Target, a TPR protein from Treponema (the sequence may be one domain of it): MRNNKFLKSVFILNFVFGLSFAVYSQEKPDALKLYRNGRSLDSIGRRDDARKAYSEAISICRSELSLNPKNMDSYAVYTWCLFRLGRYKDTEIACNDALKVSRDARIIETLGEASFYLGNYKESLRNMENYIDMAPNGERISVAHFFVGEIYRIMGKYNKADIAYSIAVHLEPGNGLWWYRLGIVREAAGEKRSALDAFQAALRIWPDYKDAIEAVKRIRI
Starting binder, a 63-residue minibinder: MPPFAKLLLSPLSSFNFPDDEEGKDLKRIEKRLLKFAEEHGDEKLFKIFLRGFEKLVKKFKKK

This is the structural model for those sequences.
Amino acid sequence: MRNNKFLKSVFILNFVFGLSFAVYSQEKPDALKLYRNGRSLDSIGRRDDARKAYSEAISICRSELSLNPKNMDSYAVYTWCLFRLGRYKDTEIACNDALKVSRDARIIETLGEASFYLGNYKESLRNMENYIDMAPNGERISVAHFFVGEIYRIMGKYNKADIAYSIAVHLEPGNGLWWYRLGIVREAAGEKRSALDAFQAALRIWPDYKDAIEAVKRIRI
Amino acid sequence: MPPFAKLLLSPLSSFNFPDDEEGKDLKRIEKRLLKFAEEHGDEKLFKIFLRGFEKLVKKFKKK
Repeated sequence: MRNNKFLKSVFILNFVFGLSFAVYSQEKPDALKLYRNGRSLDSIGRRDDARKAYSEAISICRSELSLNPKNMDSYAVYTWCLFRLGRYKDTEIACNDALKVSRDARIIETLGEASFYLGNYKESLRNMENYIDMAPNGERISVAHFFVGEIYRIMGKYNKADIAYSIAVHLEPGNGLWWYRLGIVREAAGEKRSALDAFQAALRIWPDYKDAIEAVKRIRI
Repeated sequence: MPPFAKLLLSPLSSFNFPDDEEGKDLKRIEKRLLKFAEEHGDEKLFKIFLRGFEKLVKKFKKK
């Protein structure tokens, strides 16, 4: 029997609080919470702490998949964490493993992003098109359209890139980078007025956006 | 205009977009979709872009 019967007053409450705090601190592993913590840490520039959170989430996902190899939520968080660590080849492998289990839209979208950063633009485009087709109201639909824009910009297909980026920025108008990229493809297509409008939209969202400031300065109507 | 493009865009073509910034971009998307279809564009890709455009028009109409 523990020698802490005093805890019902000061010591018992402090010891019980310590046990409750320890139990709370040892709460059931939650890979999604760790992933979200990592994203928050990244957003404030705490990259090393974010990477630690992603790595811990990966460890949890591996344990979950060992117990249930069909757990698509574990695969999703696992592949998201690998992606955020810049481990794009590992992301591709894990996505392909996950797709052997189930055709999951989250995995298809993640594979599309990983394929893009691996330079596999044909495969990236195919996966983004598949995501838009199967999940037109999915949480990352605007991101999928943005990546379609990125691929066509790299290919020099500026009219197609304009369509894709225009869809993306009007689905999620608060992204300064996306408005900037729209401006870039409009400028490359010789459409100076509409390019300037896109660069100015980028600056309304992100007034200190150096690249967009320089773009406005260089465009003479 | 290819028959599939006319069929898919026709429900949207009666909408008069206002001259604000969003309305101008909606007009630009429509014009580019039509040109993409006329240039013998990939039917799958056209349908993907059309889905995005339809979503924007629906969002705009709710304003």

TPR proteins are built from repeated pairs of helices, and such repeats often serve as docking surfaces for other proteins. The site here is mostly helical and chemically mixed. Greasy residues such as Val148, Ile163, Ala164, Ile167 and Leu171 lie among acidic ones (Glu129, Asp133, Asp162, Glu191, Asp197) and basic ones (Lys160, Arg186, Arg204). The binder meets this surface with its second and third helices. All structures and binding outcomes described here are computed, not measured in a laboratory. Each variant is compared with the template, meaning the best-ranked design so far.

What happens when four helix 3 residues change together: glutamine in place of Lys44, lysine in place of Phe49, tryptophan in place of Phe53 and arginine in place of Lys59? The set is predicted to be tolerated, ranking level with the template, which stays as it is. In the template, Phe49 rests on the target's Lys160, Ile163 and Ala164, while Lys59 hydrogen-bonds to the backbone of His170. Both contacts disappear. In exchange, Trp53 covers Ile163 and Gln44 hydrogen-bonds to His170. The binder also adopts a different pose, so the result says little about any single position.

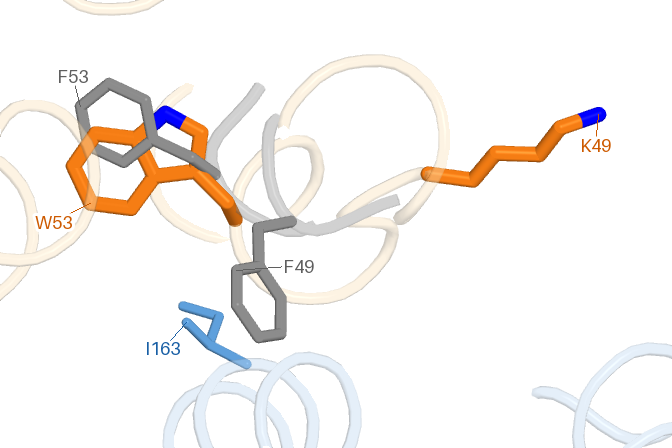
Lysine in place of Phe49 and tryptophan in place of Phe53, with the target's Ile163; old side chains are gray, new ones orange and target residues blue. Dashes in these pictures mark polar contacts in a single prediction; the text follows the consensus of the predictions, so the two can differ.

What does leucine do in place of Glu22, on helix 2? It makes almost no difference to predicted binding, and the template is kept. Glu22 lies against the target's His170, and Leu22 does the same. The contact seems to depend little on the charge of the side chain, which may be why the edit is neutral.

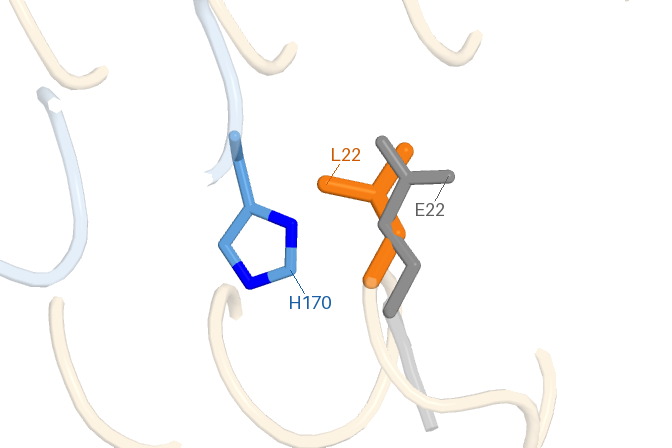
Leucine in place of Glu22, beside the target's His170.

Can the interface take glutamine in place of Arg28, methionine in place of Lys44, valine in place of Ile48 and proline in place of Arg51? The combination is predicted to be severely damaging, so none of it is carried forward. In the template, Arg28 forms salt bridges with Asp162 and Glu191, Ile48 fills a spot by Glu129, Ile132 and Asp133, and Arg51 pairs with Asp133. The model finds no reliable placement for the variant, so its new contacts can't be read. Proline tends to disrupt helices, which is one likely contributor, but the four effects can't be separated.

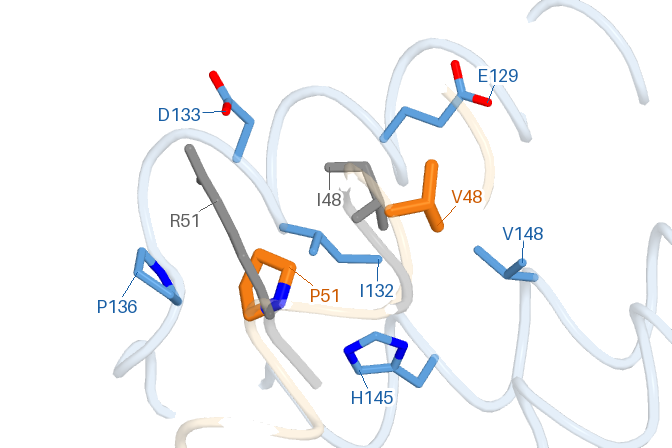
Valine in place of Ile48 and proline in place of Arg51, near the target's Glu129, Ile132, Asp133, Pro136, His145 and Val148.

How does tyrosine fare in place of Glu22? It ranks about level with the template, which again stands. Tyr22 keeps the contact with His170. An aromatic ring could suit a histidine neighbor, yet the larger side chain brings no predicted gain.

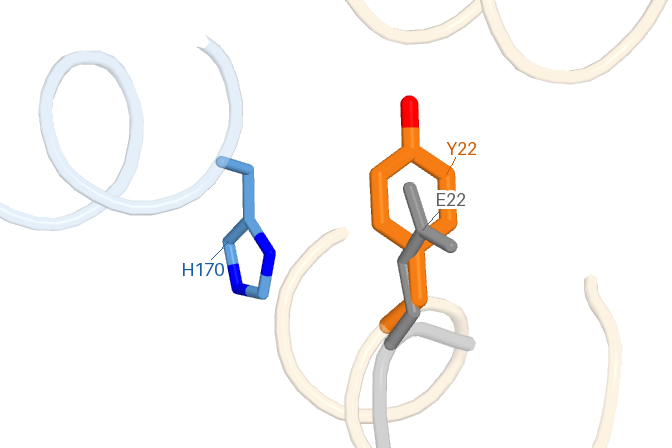
Tyrosine in place of Glu22, beside the target's His170.

What if tryptophan stands in place of Asp25, one helical turn before Arg28? The edit is predicted to be tolerated, with no real change in rank, and is not adopted. Asp25 hydrogen-bonds to His170 and forms a salt bridge with Arg186. Trp25 still covers His170 but loses both polar links. Its broad aromatic surface may compensate for the lost charge pairing.

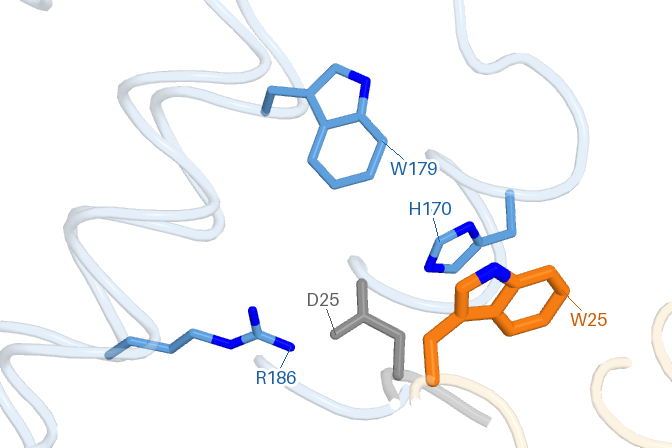
Tryptophan in place of Asp25, with the target's His170, Trp179 and Arg186.

And tryptophan in place of Glu21, at the start of helix 2? This variant also finishes close to the template, which remains unchanged. Glu21 makes a salt bridge with Arg204, whereas Trp21 sits against Trp179 and Ala201. Nearby, Arg28 gains a salt bridge with Asp197. Here too, hydrophobic contact appears to stand in for a lost charge pair.

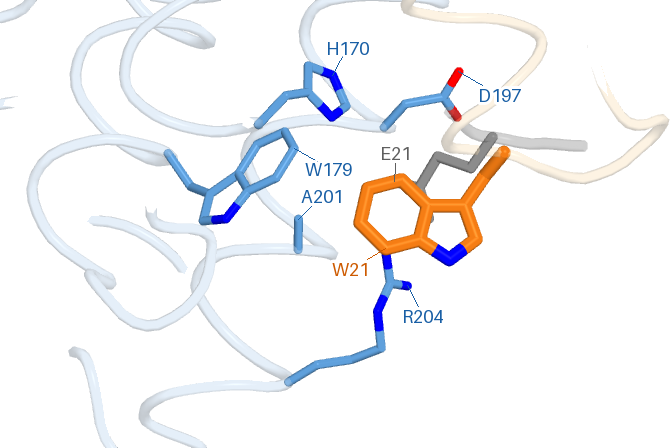
Tryptophan in place of Glu21, with the target's His170, Trp179, Asp197, Ala201 and Arg204.

Does tyrosine work in place of Phe49, in the middle of helix 3? It is predicted to be strongly damaging, and Phe49 stays. The ring still touches Ile163 and Ala164, and Tyr49 gains a hydrogen bond to the backbone of Lys160 while no longer resting on that residue's side. The added hydroxyl may sit poorly in a largely greasy spot, but contacts this similar don't account for so large a drop.

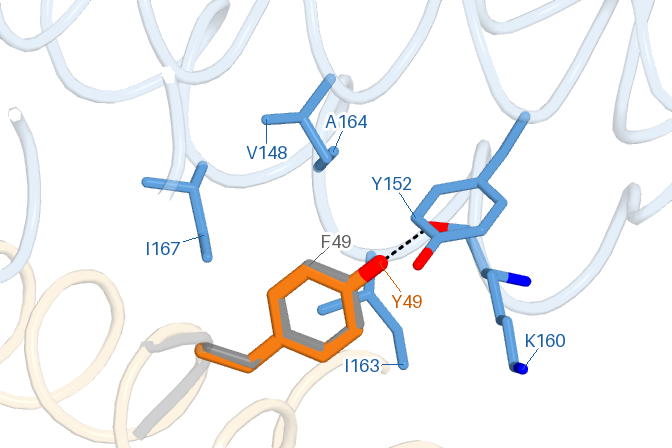
Tyrosine in place of Phe49, with the target's Val148, Tyr152, Lys160, Ile163, Ala164 and Ile167.

What does methionine bring in place of Leu45, near the start of helix 3? It is predicted to be advantageous: the variant ranks higher and becomes the new template. Leu45 touches Tyr152 and Lys160. Met45 gives up Lys160, keeps Tyr152 and adds Leu125, Glu129 and Val148. Methionine's longer, more flexible side chain probably helps it reach this wider patch. Arg28 also shifts, now pairing with Asp197.

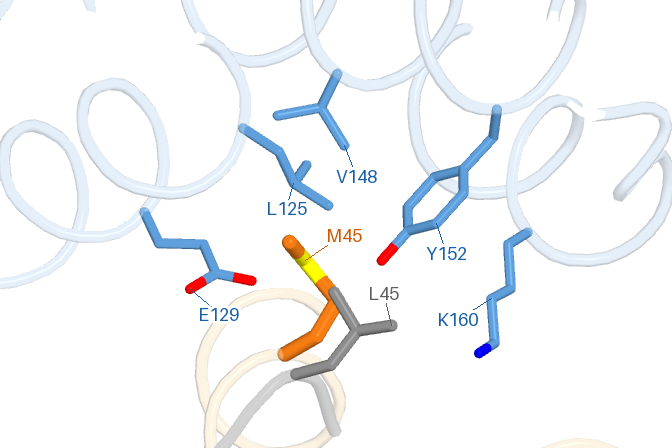
Methionine in place of Leu45, with the target's Leu125, Glu129, Val148, Tyr152 and Lys160.

Now that Met45 is in place, how do lysine in place of Glu22, tyrosine in place of Arg28, leucine in place of Glu39 and leucine in place of Phe53 behave together? They make a poorer predicted binder, and the template holds. Lys22 loses the contact with His170. Tyr28 hydrogen-bonds to Asp162 but can't replace the salt bridge between Arg28 and Asp197. Leu39 finds no lasting partner, and position 53 stays at the fringe. Lost charge pairing may explain part of the decline, since the salt bridges from Glu21 and Asp25 vanish too, though no one edit can be blamed.

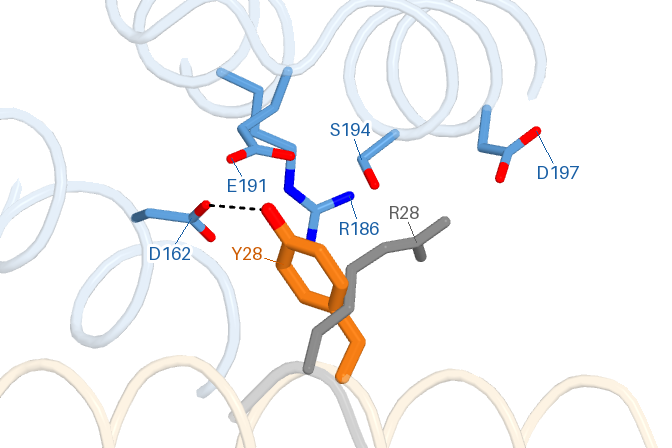
Tyrosine in place of Arg28, with the target's Asp162, Arg186, Glu191, Ser194 and Asp197.

Is isoleucine a fair swap for Leu33, on helix 2? In this template it is predicted to be heavily damaging, so Leu33 remains. Both side chains rest on Ile163, and they are equally greasy and similar in size. Elsewhere, Glu21 loses its salt bridge with Arg204 and Arg28 loses the one with Asp197, while Lys44 gains one with Glu129. These shifts don't clearly explain the size of the fall.

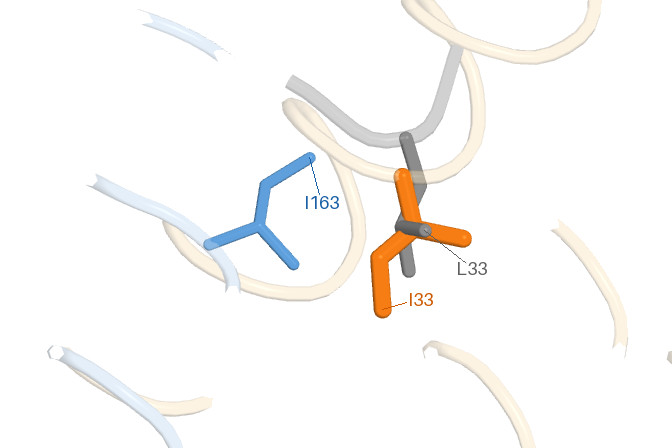
Isoleucine in place of Leu33, beside the target's Ile163.

What follows from glycine in place of Glu22, valine in place of Arg32, leucine in place of Lys55 and lysine in place of Leu56? Predicted binding drops sharply, and the template is retained. Arg32 pairs with Asp162 and Glu191, Lys55 hydrogen-bonds to Asn137 and to the backbone of Pro136, and Leu56 lies on Ile167, His170 and Leu171. The variant has no dependable modelled pose. Placing a charged lysine where Leu56 meets a greasy patch is a plausible problem, but the edits are inseparable.

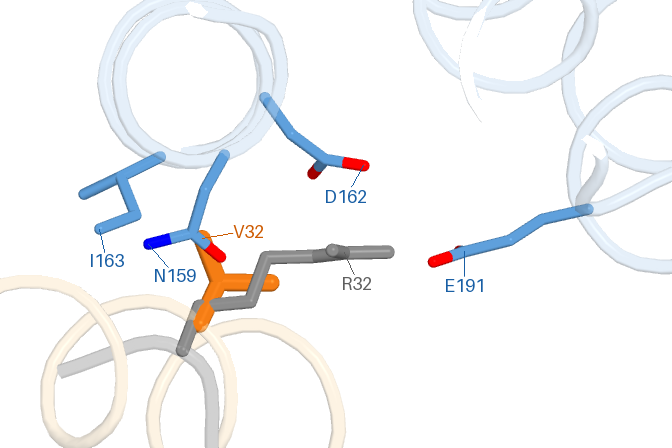
Valine in place of Arg32, shown in the earlier design's pose with the target's Asn159, Asp162, Ile163 and Glu191.

Could histidine in place of Ile29, tyrosine in place of Lys35, asparagine in place of Phe36 and tyrosine in place of Lys59 suit the site? Together they rank far lower, and all four are dropped. Ile29 normally rests on Ser166, and Phe36 on Lys160 and Ile163. In the variant His29 moves to Ile163, while Asn36, Tyr35 and Tyr59 have no steady contact. The binder shifts as well. Trading greasy Phe36 for small, polar asparagine probably costs hydrophobic contact, though its share of the loss is unknown.

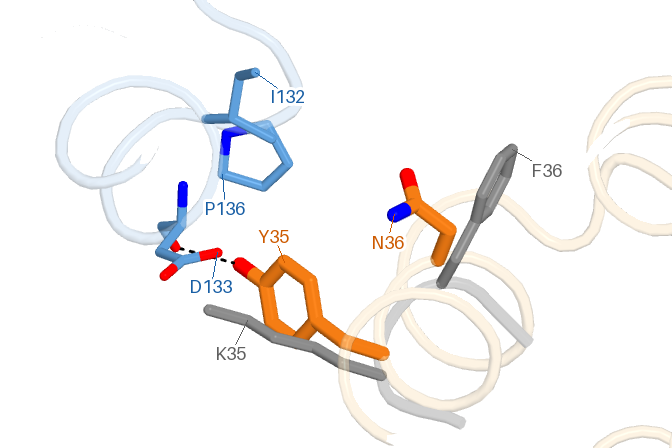
Asparagine in place of Phe36 and tyrosine in place of Lys35, with the target's Ile132, Asp133 and Pro136.

What about leucine in place of Arg32, isoleucine in place of Leu33, glutamate in place of His40 and valine in place of Leu56? This set is a better predicted binder, and all four edits enter the template. Leu32 gives up the salt bridges with Asp162 and Glu191 but still covers Asp162 and Ile163, and it no longer places a positive charge near Arg186. Ile33 and Val56 keep their predecessors' contacts. Glu40, in the loop between the helices, forms a salt bridge with Lys160, a natural match of opposite charges that may help. The gain belongs to the set, and Ile33 evidently depends on its surroundings.

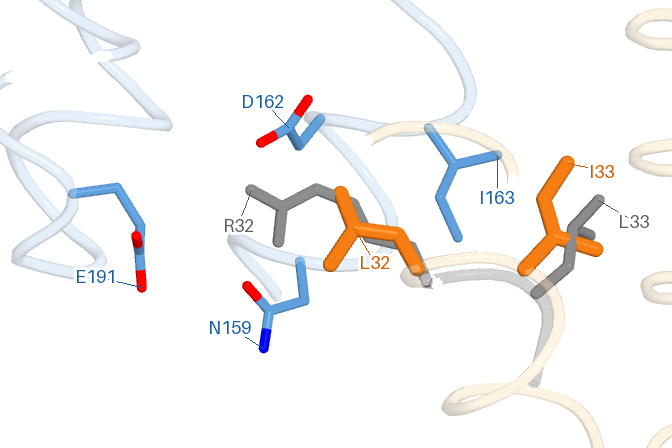
Leucine in place of Arg32 and isoleucine in place of Leu33, with the target's Asn159, Asp162, Ile163 and Glu191.

Do serine in place of Asn16, serine in place of Asp20, leucine in place of Met45 and isoleucine in place of Val56 change the picture? Hardly: the variant ranks on a par with the template, which is kept. Positions 16 and 20, in a loop, have no steady target contact before or after. Leu45 returns to the narrower contact with Tyr152 and Lys160, while Ile56 covers the same Ile167, His170 and Leu171 as Val56. Similar greasy side chains at 56 may be interchangeable, but any small opposing effects would be hidden in the bundle.

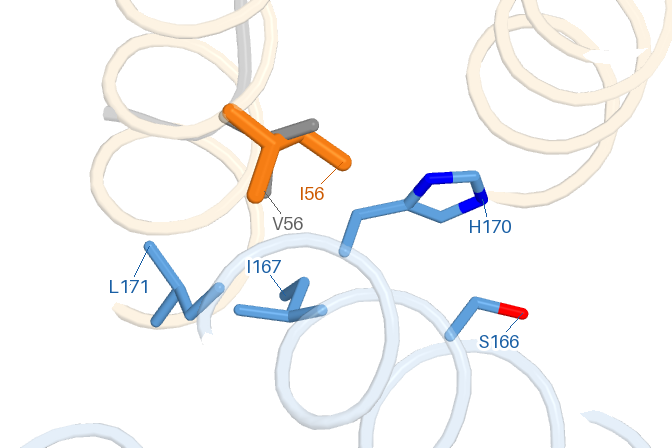
Isoleucine in place of Val56, with the target's Ser166, Ile167, His170 and Leu171.

How do histidine in place of Ile29, glutamine in place of Leu32, phenylalanine in place of Ile33 and arginine in place of Phe49 perform? The combination is predicted to be highly damaging, and the template is untouched. There are new polar links: His29 to Ser166, Gln32 to Asn159 and Asp162, and Arg49 to Glu129 through a salt bridge. Phe33 stays on Ile163, but position 49 loses Lys160 and Ala164. The added polar contacts evidently don't rescue the design, perhaps because greasy surface is given up at several positions at once.

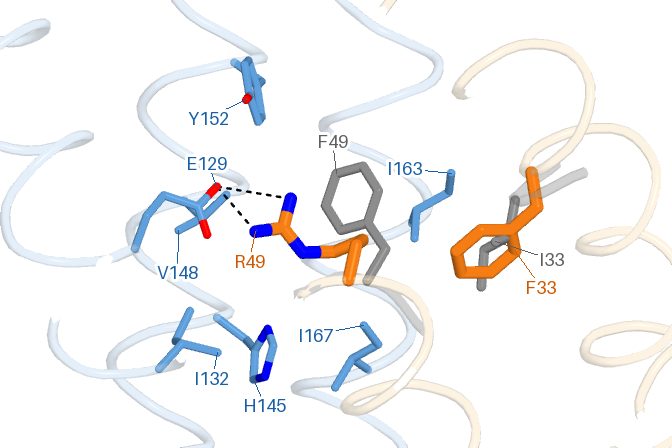
Arginine in place of Phe49 and phenylalanine in place of Ile33, with the target's Glu129, Ile132, His145, Val148, Tyr152, Ile163 and Ile167.

What does isoleucine do in place of Glu30, on helix 2? It is predicted to be tolerated, with no meaningful change, and Glu30 stays. Neither side chain has a steady target contact, which fits the flat result. Glu21's salt bridge with Arg204 and Leu26's contact with His170 both disappear in the model, yet the ranking barely responds.

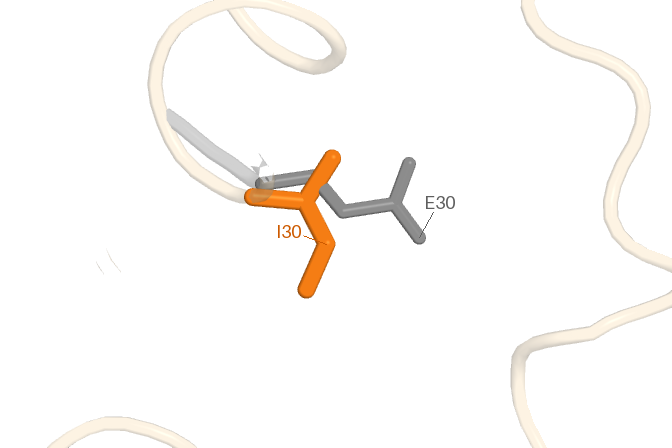
Isoleucine in place of Glu30, with no target residue close enough to be drawn.

The best-ranked design is therefore the template that carries Leu32, Ile33, Glu40, Met45 and Val56. It is a better predicted binder than the starting design, and its modelled interface is confident.

Final binder: MPPFAKLLLSPLSSFNFPDDEEGKDLKRIEKLILKFAEEEGDEKMFKIFLRGFEKVVKKFKKK

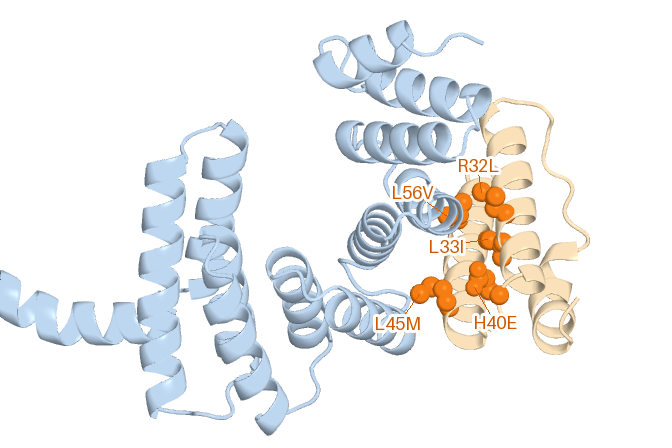
The whole final complex, with the target in pale blue, the binder in pale orange and the side chains that differ from the start as orange spheres.

What does this target want from a binder? The predictions favor a greasy core on helices 2 and 3, framed by well-placed charges. Phe49 is the clearest anchor: tyrosine alone is strongly damaging there, arginine appears in a failing set, and lysine is tolerated only alongside other edits and a changed pose. At 45, methionine beats leucine in the one direct comparison, though a later set containing leucine ranks level. Position 56 accepts leucine, valine or isoleucine against Ile167, His170 and Leu171, while lysine appears only in a failing set. Position 33 needs care, because isoleucine is damaging alone but acceptable within a successful set.

Around that core, Glu40 is a promising partner for Lys160, and Arg28, Arg51 and Lys55 are worth keeping for their polar links, although their replacements were tried only in groups. At 32, leucine belongs to a successful set, while valine and glutamine belong to failing ones. The edge of helix 2 is more forgiving: 21 and 25 each tolerate tryptophan, and 22 tolerates leucine or tyrosine. The predictions advise against proline within helix 3 and against polar replacements for Ile29 and Phe36, with the caution that those edits were never tested alone.